The target is a hydrolase, or possibly one domain of it: MIIAVDFDGTISRGEYPAIAGEQPYAGEVLRRLHEQGHYIIIWTCRTGERLLEAVNWLLERRIPFDRVNEHNPENIAQYGPGGRKVYAHCYIDDKNIGGFPGWIACQKEIERMETEYKTSRRHAL

The starting binder is a nanobody: QVQLVESGGGLVQPGGSLRLSCAASGFYFSFSYMNWVRQPPGKGLEWVSDINDDGSETTYADSVEGRFTIIRDNDKKMVYLQMTSLKTEDTAVYYCARGPRLEILGKVLYRLSYEGQGTQVTVSS

Modelled complex:
């Protein structure tokens, strides 16, 4: 699946623009999801130097991703240059209504959704 | 599960040629940047080349530019490294890797994931 993930307060801890550490299990879960073949888009309000700082921080911690603030290329090819909202099958953000359930809960839900997504794709084919 | 399987390595004389292959599965191959990296004997990993998702853009390390060509086949989920004018300095284990190429404030950044065993290239008289 395509997964859009916020940076500040979701992967990282701290008061913006500071990066005071990693949210519990963030890197571990993202590495597992990426090893499972999920497409990870970092979707952040950071720009310029603050974006560079966040990306370098991710690289130093070997936290995987496929794009930063960009659509998956298949969506661009099929639908043209998209609007400002990044397309994803699911969105992980600490500001979602209902709050952030934590990375372990996100991993379990994505695994459940992946099973349903694969079943729906097989039936549609 | 992501799989990258490198092949095509061997023993070759200086000035010779080889073509490496990488078979990919279990991820969004056609929408991922692909890379070749190498590990010379007793040294760390060294980036060699990358290719964007549709193959329209390629880049090379200075040490291999003009001698190596990276190619992809999205229908077969394959990446190739065509190597010519081989030198003893090219002796290494070669790995294919997936990961984004980013440019932020004029700085080029890579995020690379290594999943394969590699293929040995030995250039010796």
């Amino acid at each position: 699946m395509i997964i859009a993930v916020d940076f500040d307060g979701t992967i990282s801890r701290g008061e913006y623009p500071a990066i005071a550490g990693e949210q519990p299990y963030a890197g571990e879960v993202l590495r597992r999801l990426h090893e499972q073949g999920h497409y990870i888009i970092i979707w952040t309000c950071r720009t310029g130097e603050r974006l560079l700082e966040a990306v370098n921080w991710l690289l130093e911690r070997r936290i995987p991703f496929d794009r930063v603030n960009e659509h998956n290329p298949e969506n661009i090819a099929q639908y043209g240059p998209g609007g400002r909202k990044v397309y994803a099958h699911c969105y992980i953000d600490d500001k979602n209504i209902g709050g952030f359930p934590g990375w372990i809960a996100c991993q379990k839900e994505i695994e459940r959704m992946e099973t349903e997504y694969k079943t729906s794709r097989r039936h549609a084919l | 599960q992501v799989q990258l399987v490198e092949s095509g390595g061997g023993l070759v004389q200086p000035g010779g040629s080889l073509r490496l292959s990488c078979a990919a599965s279990g991820f969004y191959f056609s929408f991922s940047y692909m890379n070749w990296v190498r590990q010379p004997p007793g040294k760390g990993l060294e980036w060699v080349s990358d290719i964007n998702d549709d193959g329209s853009e390629t880049t090379y390390a200075d040490s291999v530019e003009g001698r190596f060509t990276i190619i992809r086949d999205n229908d077969k989920k394959m990446v190739y490294l065509q190597m010519t004018s081989l030198k003893t300095e090219d002796t290494a284990v070669y790995y294919c890797a997936r990961g984004p190429r980013l440019e932020i404030l004029g700085k080029v950044l890579y995020r690379l994931s290594y999943e394969g065993q590699g293929t040995q290239v030995t250039v010796s008289s």

Residues are numbered sequentially along each chain, without an antibody scheme. All structures and binding outcomes here are computed predictions rather than measurements.

The site has two main parts. The binder's third variable loop, CDR3, lays P100, L102, I104, L105 and L109 over a largely hydrophobic patch that includes target L51, L52, V55, L59, F65 and V68. Its CDR1 and CDR2 loops meet a more mixed surface around target M1, I2, Y39, R67, P73 and E74. Binder V2 and R98 add hydrogen bonds to target E35 and H34, respectively. The starting design is the first running best.

## Mutant 1: F31Y

With F31Y, the binder's predicted hold on the target tightens greatly. In CDR1, F31 rests against target Y39, N72, P73 and E74 and hydrogen-bonds to Y39 through its backbone. Tyrosine keeps all this and adds a hydrogen bond to E74, so the gain plausibly comes from giving that carboxylate a hydroxyl partner. The change is carried forward.

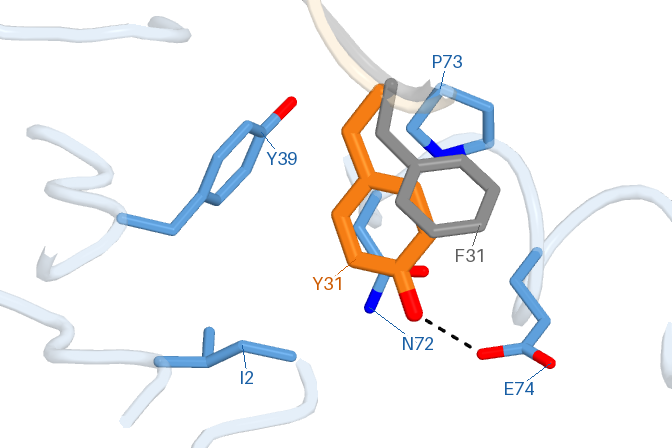
F31Y, with the old side chain in gray, the new one in orange, and target I2, Y39, N72, P73 and E74 in blue. Only one of the repeated predictions is pictured each time, with dashes for its possible hydrogen bonds; the discussion ignores those that don't recur across predictions.

## Mutant 2: Y31G

Y31G yields a binder predicted to grip the target more firmly than the running best. The ring's contacts vanish, but the backbone at 31 now hydrogen-bonds to target R67 and E74 as well as Y39, and binder Y28 and S30 also reach E74. Tyrosine seems to make better use of a ring than phenylalanine, while glycine may let the loop itself settle closer. G31 joins the running best.

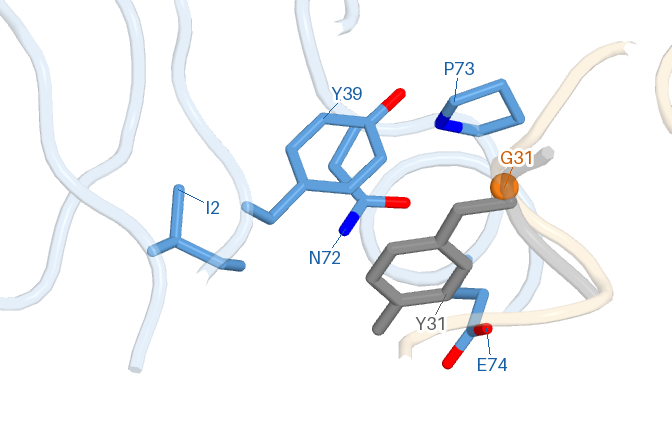
Y31G beside target I2, Y39, N72, P73 and E74.

## Mutant 3: Y28N

Here's the takeaway for Y28N: predicted binding deteriorates sharply. This CDR1 tyrosine lies against target M1, I2, Y39 and E74. Asparagine keeps Y39 and hydrogen-bonds to E74 but loses M1 and I2, while binder S30 and G31 lose their backbone bonds to E74. One polar contact apparently cannot replace a broad ring, and Y28 stays.

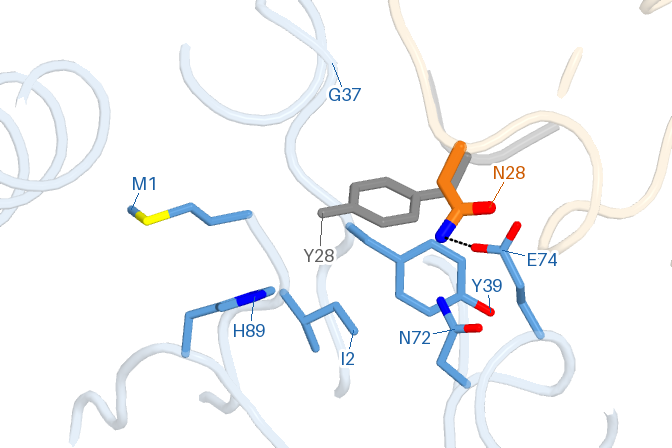
Y28N among target residues including M1, I2, Y39 and E74.

## Mutant 4: F29Y

The predicted binding outcome for F29Y, against the running best, is a loss. Either ring at this CDR1 position only grazes target E74. The other difference is distant, where binder R111 trades a close approach to the charge of target R62 for a bond to its backbone. These contacts do not explain the loss. F29 is kept.

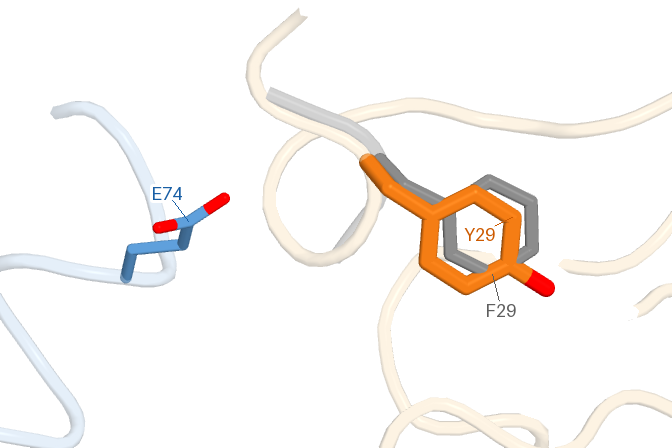
F29Y with target E74.

## Mutant 5: Y28Q

Modelled engagement of the target by the Y28Q mutant wanes markedly. Glutamine touches target Y39 and E74 and hydrogen-bonds to N72, yet like asparagine it misses M1 and I2. The backbone bonds from binder S30 and G31 to E74 go again, although S30 finds another hydrogen bond to it. A longer amide seems no substitute for the ring, so tyrosine remains.

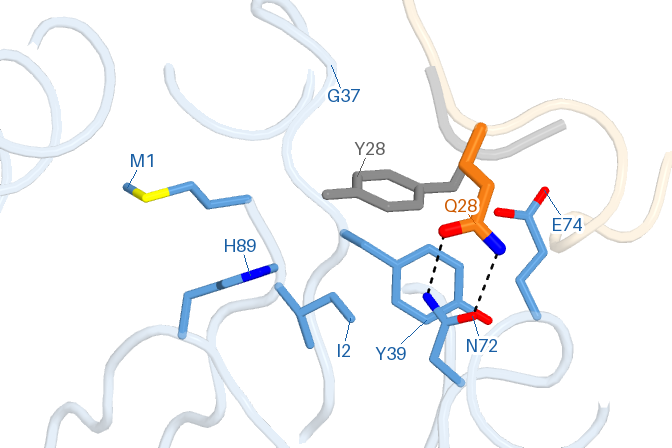
Y28Q near target M1, I2, Y39, N72 and E74.

## Mutant 6: D53E

With D53E, the binder's computed hold on the target loosens. In the running best, D53 of CDR2 forms a salt bridge with target R67 and sits against P73. Glutamate preserves both, but binder G31 loses its backbone bond to R67. The extra methylene may shift the arginine enough to spoil that pairing, and the change is dropped.

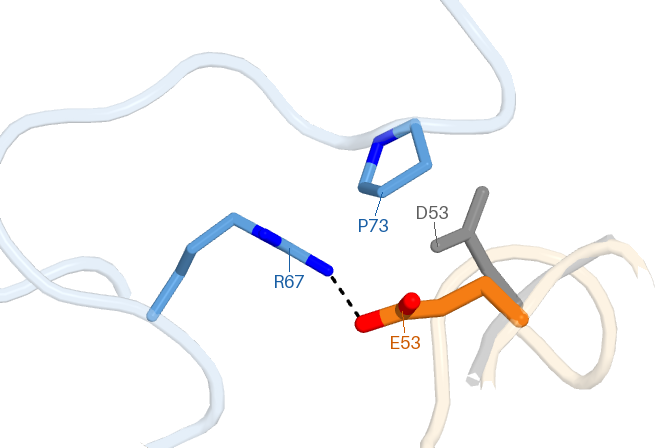
D53E with target R67 and P73.

## Mutant 7: Y110L

Y110L yields a binder expected to grip less firmly than the running best. This CDR3 tyrosine only brushes target L59, and leucine makes no lasting contact. So small a difference hardly explains the result, though the ring might help support the loop's shape. Y110 stays.

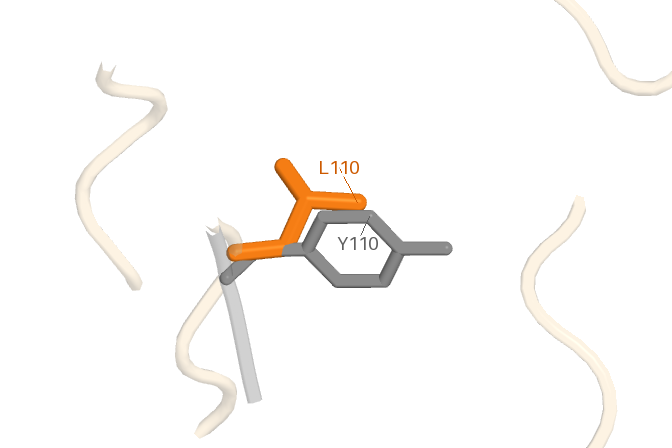
Y110L, with no target residue near enough to show.

## Mutant 8: I104A

The takeaway for I104A is that predicted binding deteriorates severely. In CDR3, I104 nestles against L51, L52 and V55 on a target helix. The alanine mutant cannot be placed reliably on the target, so its contacts are unknown. A methyl group is probably too small to cover this hydrophobic patch, and isoleucine is retained.

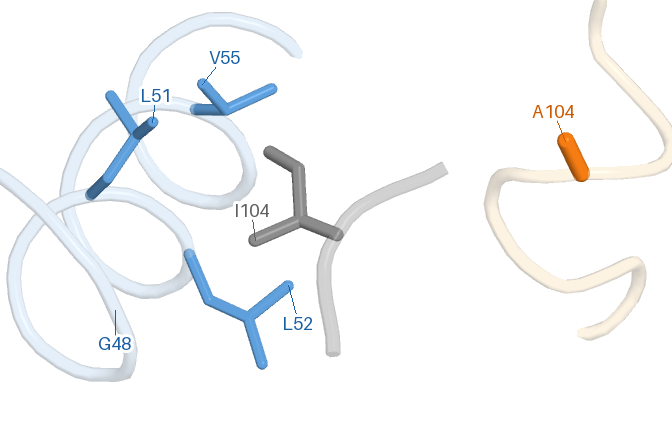
I104A, laid onto the earlier design's pose, with target G48, L51, L52 and V55.

## Mutant 9: D53K

For D53K, the computed outcome relative to the running best is a large loss. Lysine replaces the acidic partner of target R67 with another positive charge. No dependable binding arrangement emerges, so the reason is inferred from chemistry: the salt bridge is gone and repulsion may take its place. D53 stays.

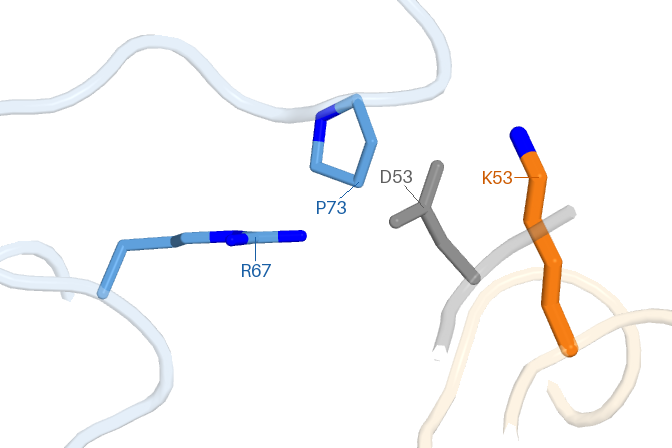
D53K beside target R67 and P73.

## Mutant 10: S30G

Predicted engagement by the S30G mutant persists essentially unchanged. In CDR1, serine touches target E74 and bonds to it through the backbone, whereas glycine scarcely reaches it. Binder Y28 and G31 lose their E74 contacts too. Those contacts therefore look dispensable, which points to lost packing on target M1 and I2 as the likelier cost of replacing Y28. The running best keeps S30.

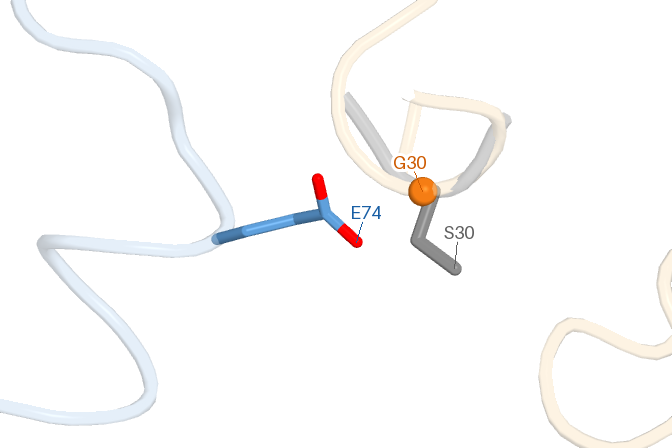
S30G with target E74.

## Mutant 11: Y28G

With Y28G, the modelled hold on the target loosens greatly. The ring's packing against target M1, I2, Y39 and E74 gives way to glancing contact with G37 and E74, and binder S30 and G31 again lose their bonds to E74. Glycine suits position 31, but here the side chain itself appears to matter. The change is set aside.

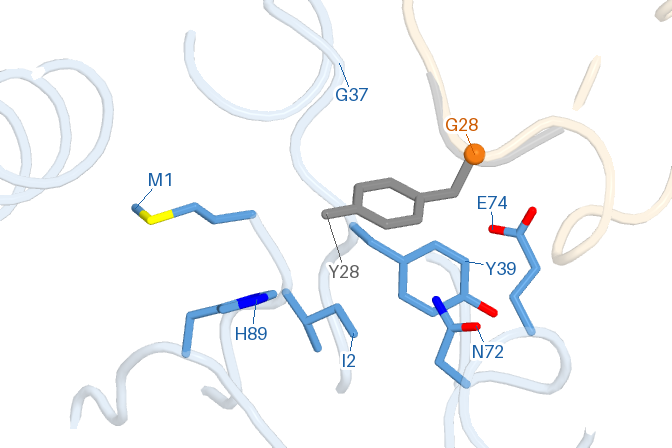
Y28G near target M1, I2, G37, Y39 and E74.

## Mutant 12: L112T

L112T yields a binder predicted to grip about as firmly as the running best. Late in CDR3, L112 has no stable contact with the target, and threonine merely skims target R62. Binder R111 moves out of contact with R62, without net benefit. Position 112 appears peripheral, and leucine is left in place.

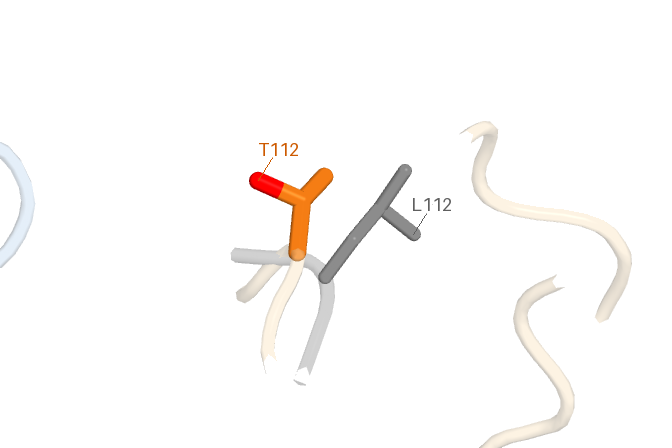
L112T, with no target residue close enough to draw.

## Mutant 13: D53G

Here's the takeaway for D53G: computed binding deteriorates. Glycine gives up the salt bridge to target R67 and the contact with P73, and binder G31 loses its bond to R67. Together with the glutamate and lysine mutants, this suggests that both the charge and the short reach of aspartate count. D53 is retained.

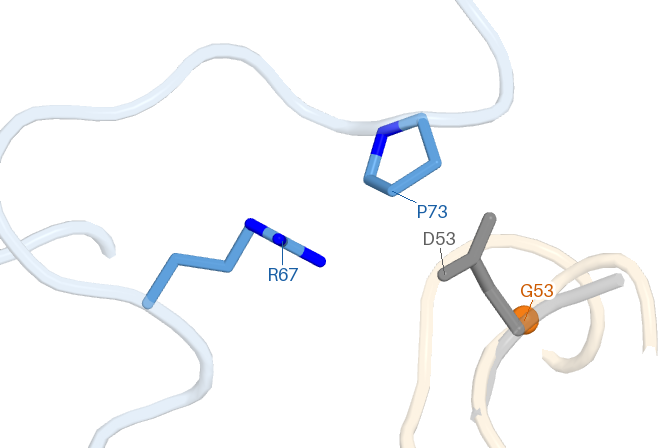
D53G with target R67 and P73.

## Mutant 14: L105H

Set against the running best, the predicted outcome for L105H is a heavy loss. This CDR3 leucine covers target G48 and E49, while histidine touches only E49. Further along, binder R111 loses its packing on target L59 and R62, though binder L109 regains L59. A flat, polar ring probably fits here less snugly than an aliphatic chain. L105 stays.

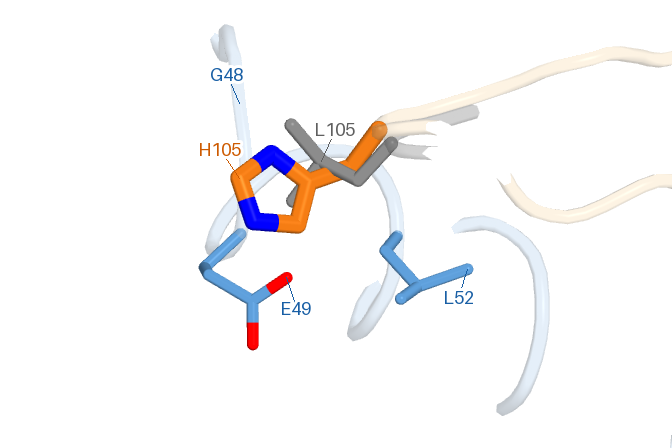
L105H beside target G48, E49 and L52.

## Mutant 15: L112D

Modelled engagement by the L112D mutant remains about the same. Leucine has no steady partner, and aspartate makes only marginal contact with target R62, forming no salt bridge despite the opposite charges. As with threonine, binder R111 draws away from R62. The position again looks tolerant, and the change is not adopted.

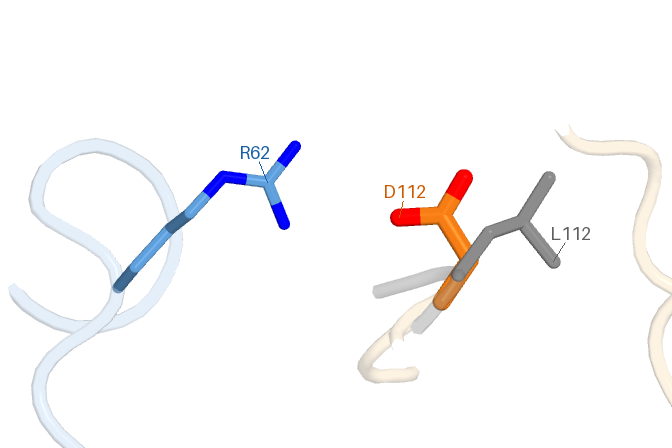
L112D with target R62.

## Mutant 16: F29R

With F29R, the binder's predicted hold loosens drastically. F29 hardly meets target E74, yet the arginine mutant has no trustworthy placement on the target, so direct contacts offer no explanation. Since tyrosine also costs something here, phenylalanine may support CDR1 from within, where a hydroxyl fits poorly and a charge worse. F29 is kept.

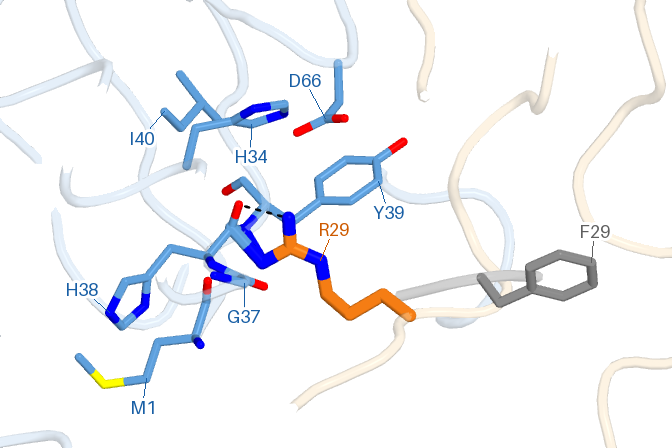
F29R with target residues including M1, H34, Y39 and D66.

## Mutant 17: R111N

R111N yields a binder predicted to grip more firmly than the running best. In CDR3, R111 bonds to the backbone of target L59 and leans on L59 and R62, bringing two positive charges together. Asparagine touches target L59 and F65 and bonds to the backbone of I63, while binder L109 exchanges target L52 for L59. The position 112 mutants also ease the charge clash without a gain, so the new fit probably matters beyond the removal of charge. The change is carried forward.

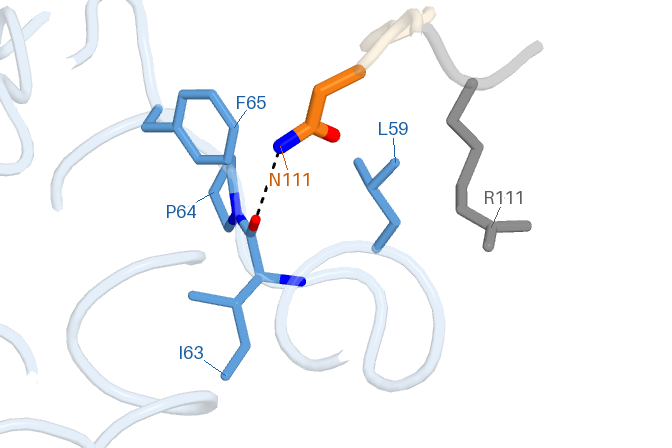
R111N, with the old binder laid onto the new pose, beside target L59, I63, P64 and F65.

## The overall best

The best design differs from the start by F31G and R111N and is predicted to bind far better: QVQLVESGGGLVQPGGSLRLSCAASGFYFSGSYMNWVRQPPGKGLEWVSDINDDGSETTYADSVEGRFTIIRDNDKKMVYLQMTSLKTEDTAVYYCARGPRLEILGKVLYNLSYEGQGTQVTVSS

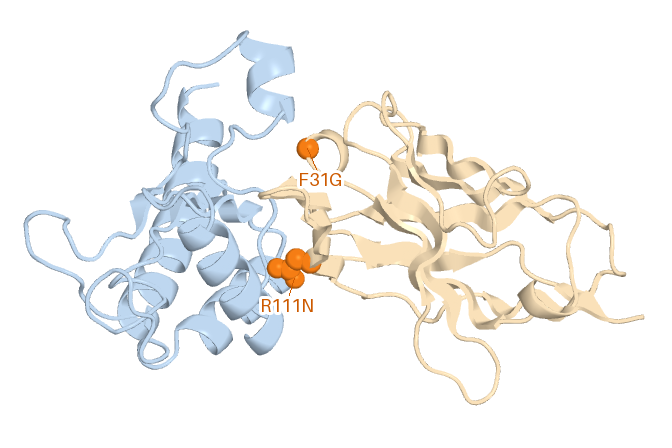
The whole final complex, with the target pale blue, the binder pale orange and the side chains that differ from the start as orange spheres.

## What this target wants

In CDR3, the predictions favor substantial aliphatic side chains: I104 against target L51, L52 and V55, and L105 against G48 and E49. Binder P100, L102 and L109 extend that surface, although no mutant tests them. At binder position 111, a short, neutral asparagine that bonds to the target backbone is preferred to arginine.

Across the rest of the site, they favor a tyrosine ring at binder position 28 to cover target M1, I2 and Y39, glycine at 31 for backbone hydrogen bonding, and aspartate at 53 to pair with target R67. Binder F29 and Y110 are worth keeping despite their faint contacts, whereas positions 30 and 112 tolerate the changes tried.

The predictions argue against trading the ring at 28 for an amide or glycine, shrinking 104, adding polarity at 29 or 105, and lengthening, removing or especially reversing the charge of the acid at 53.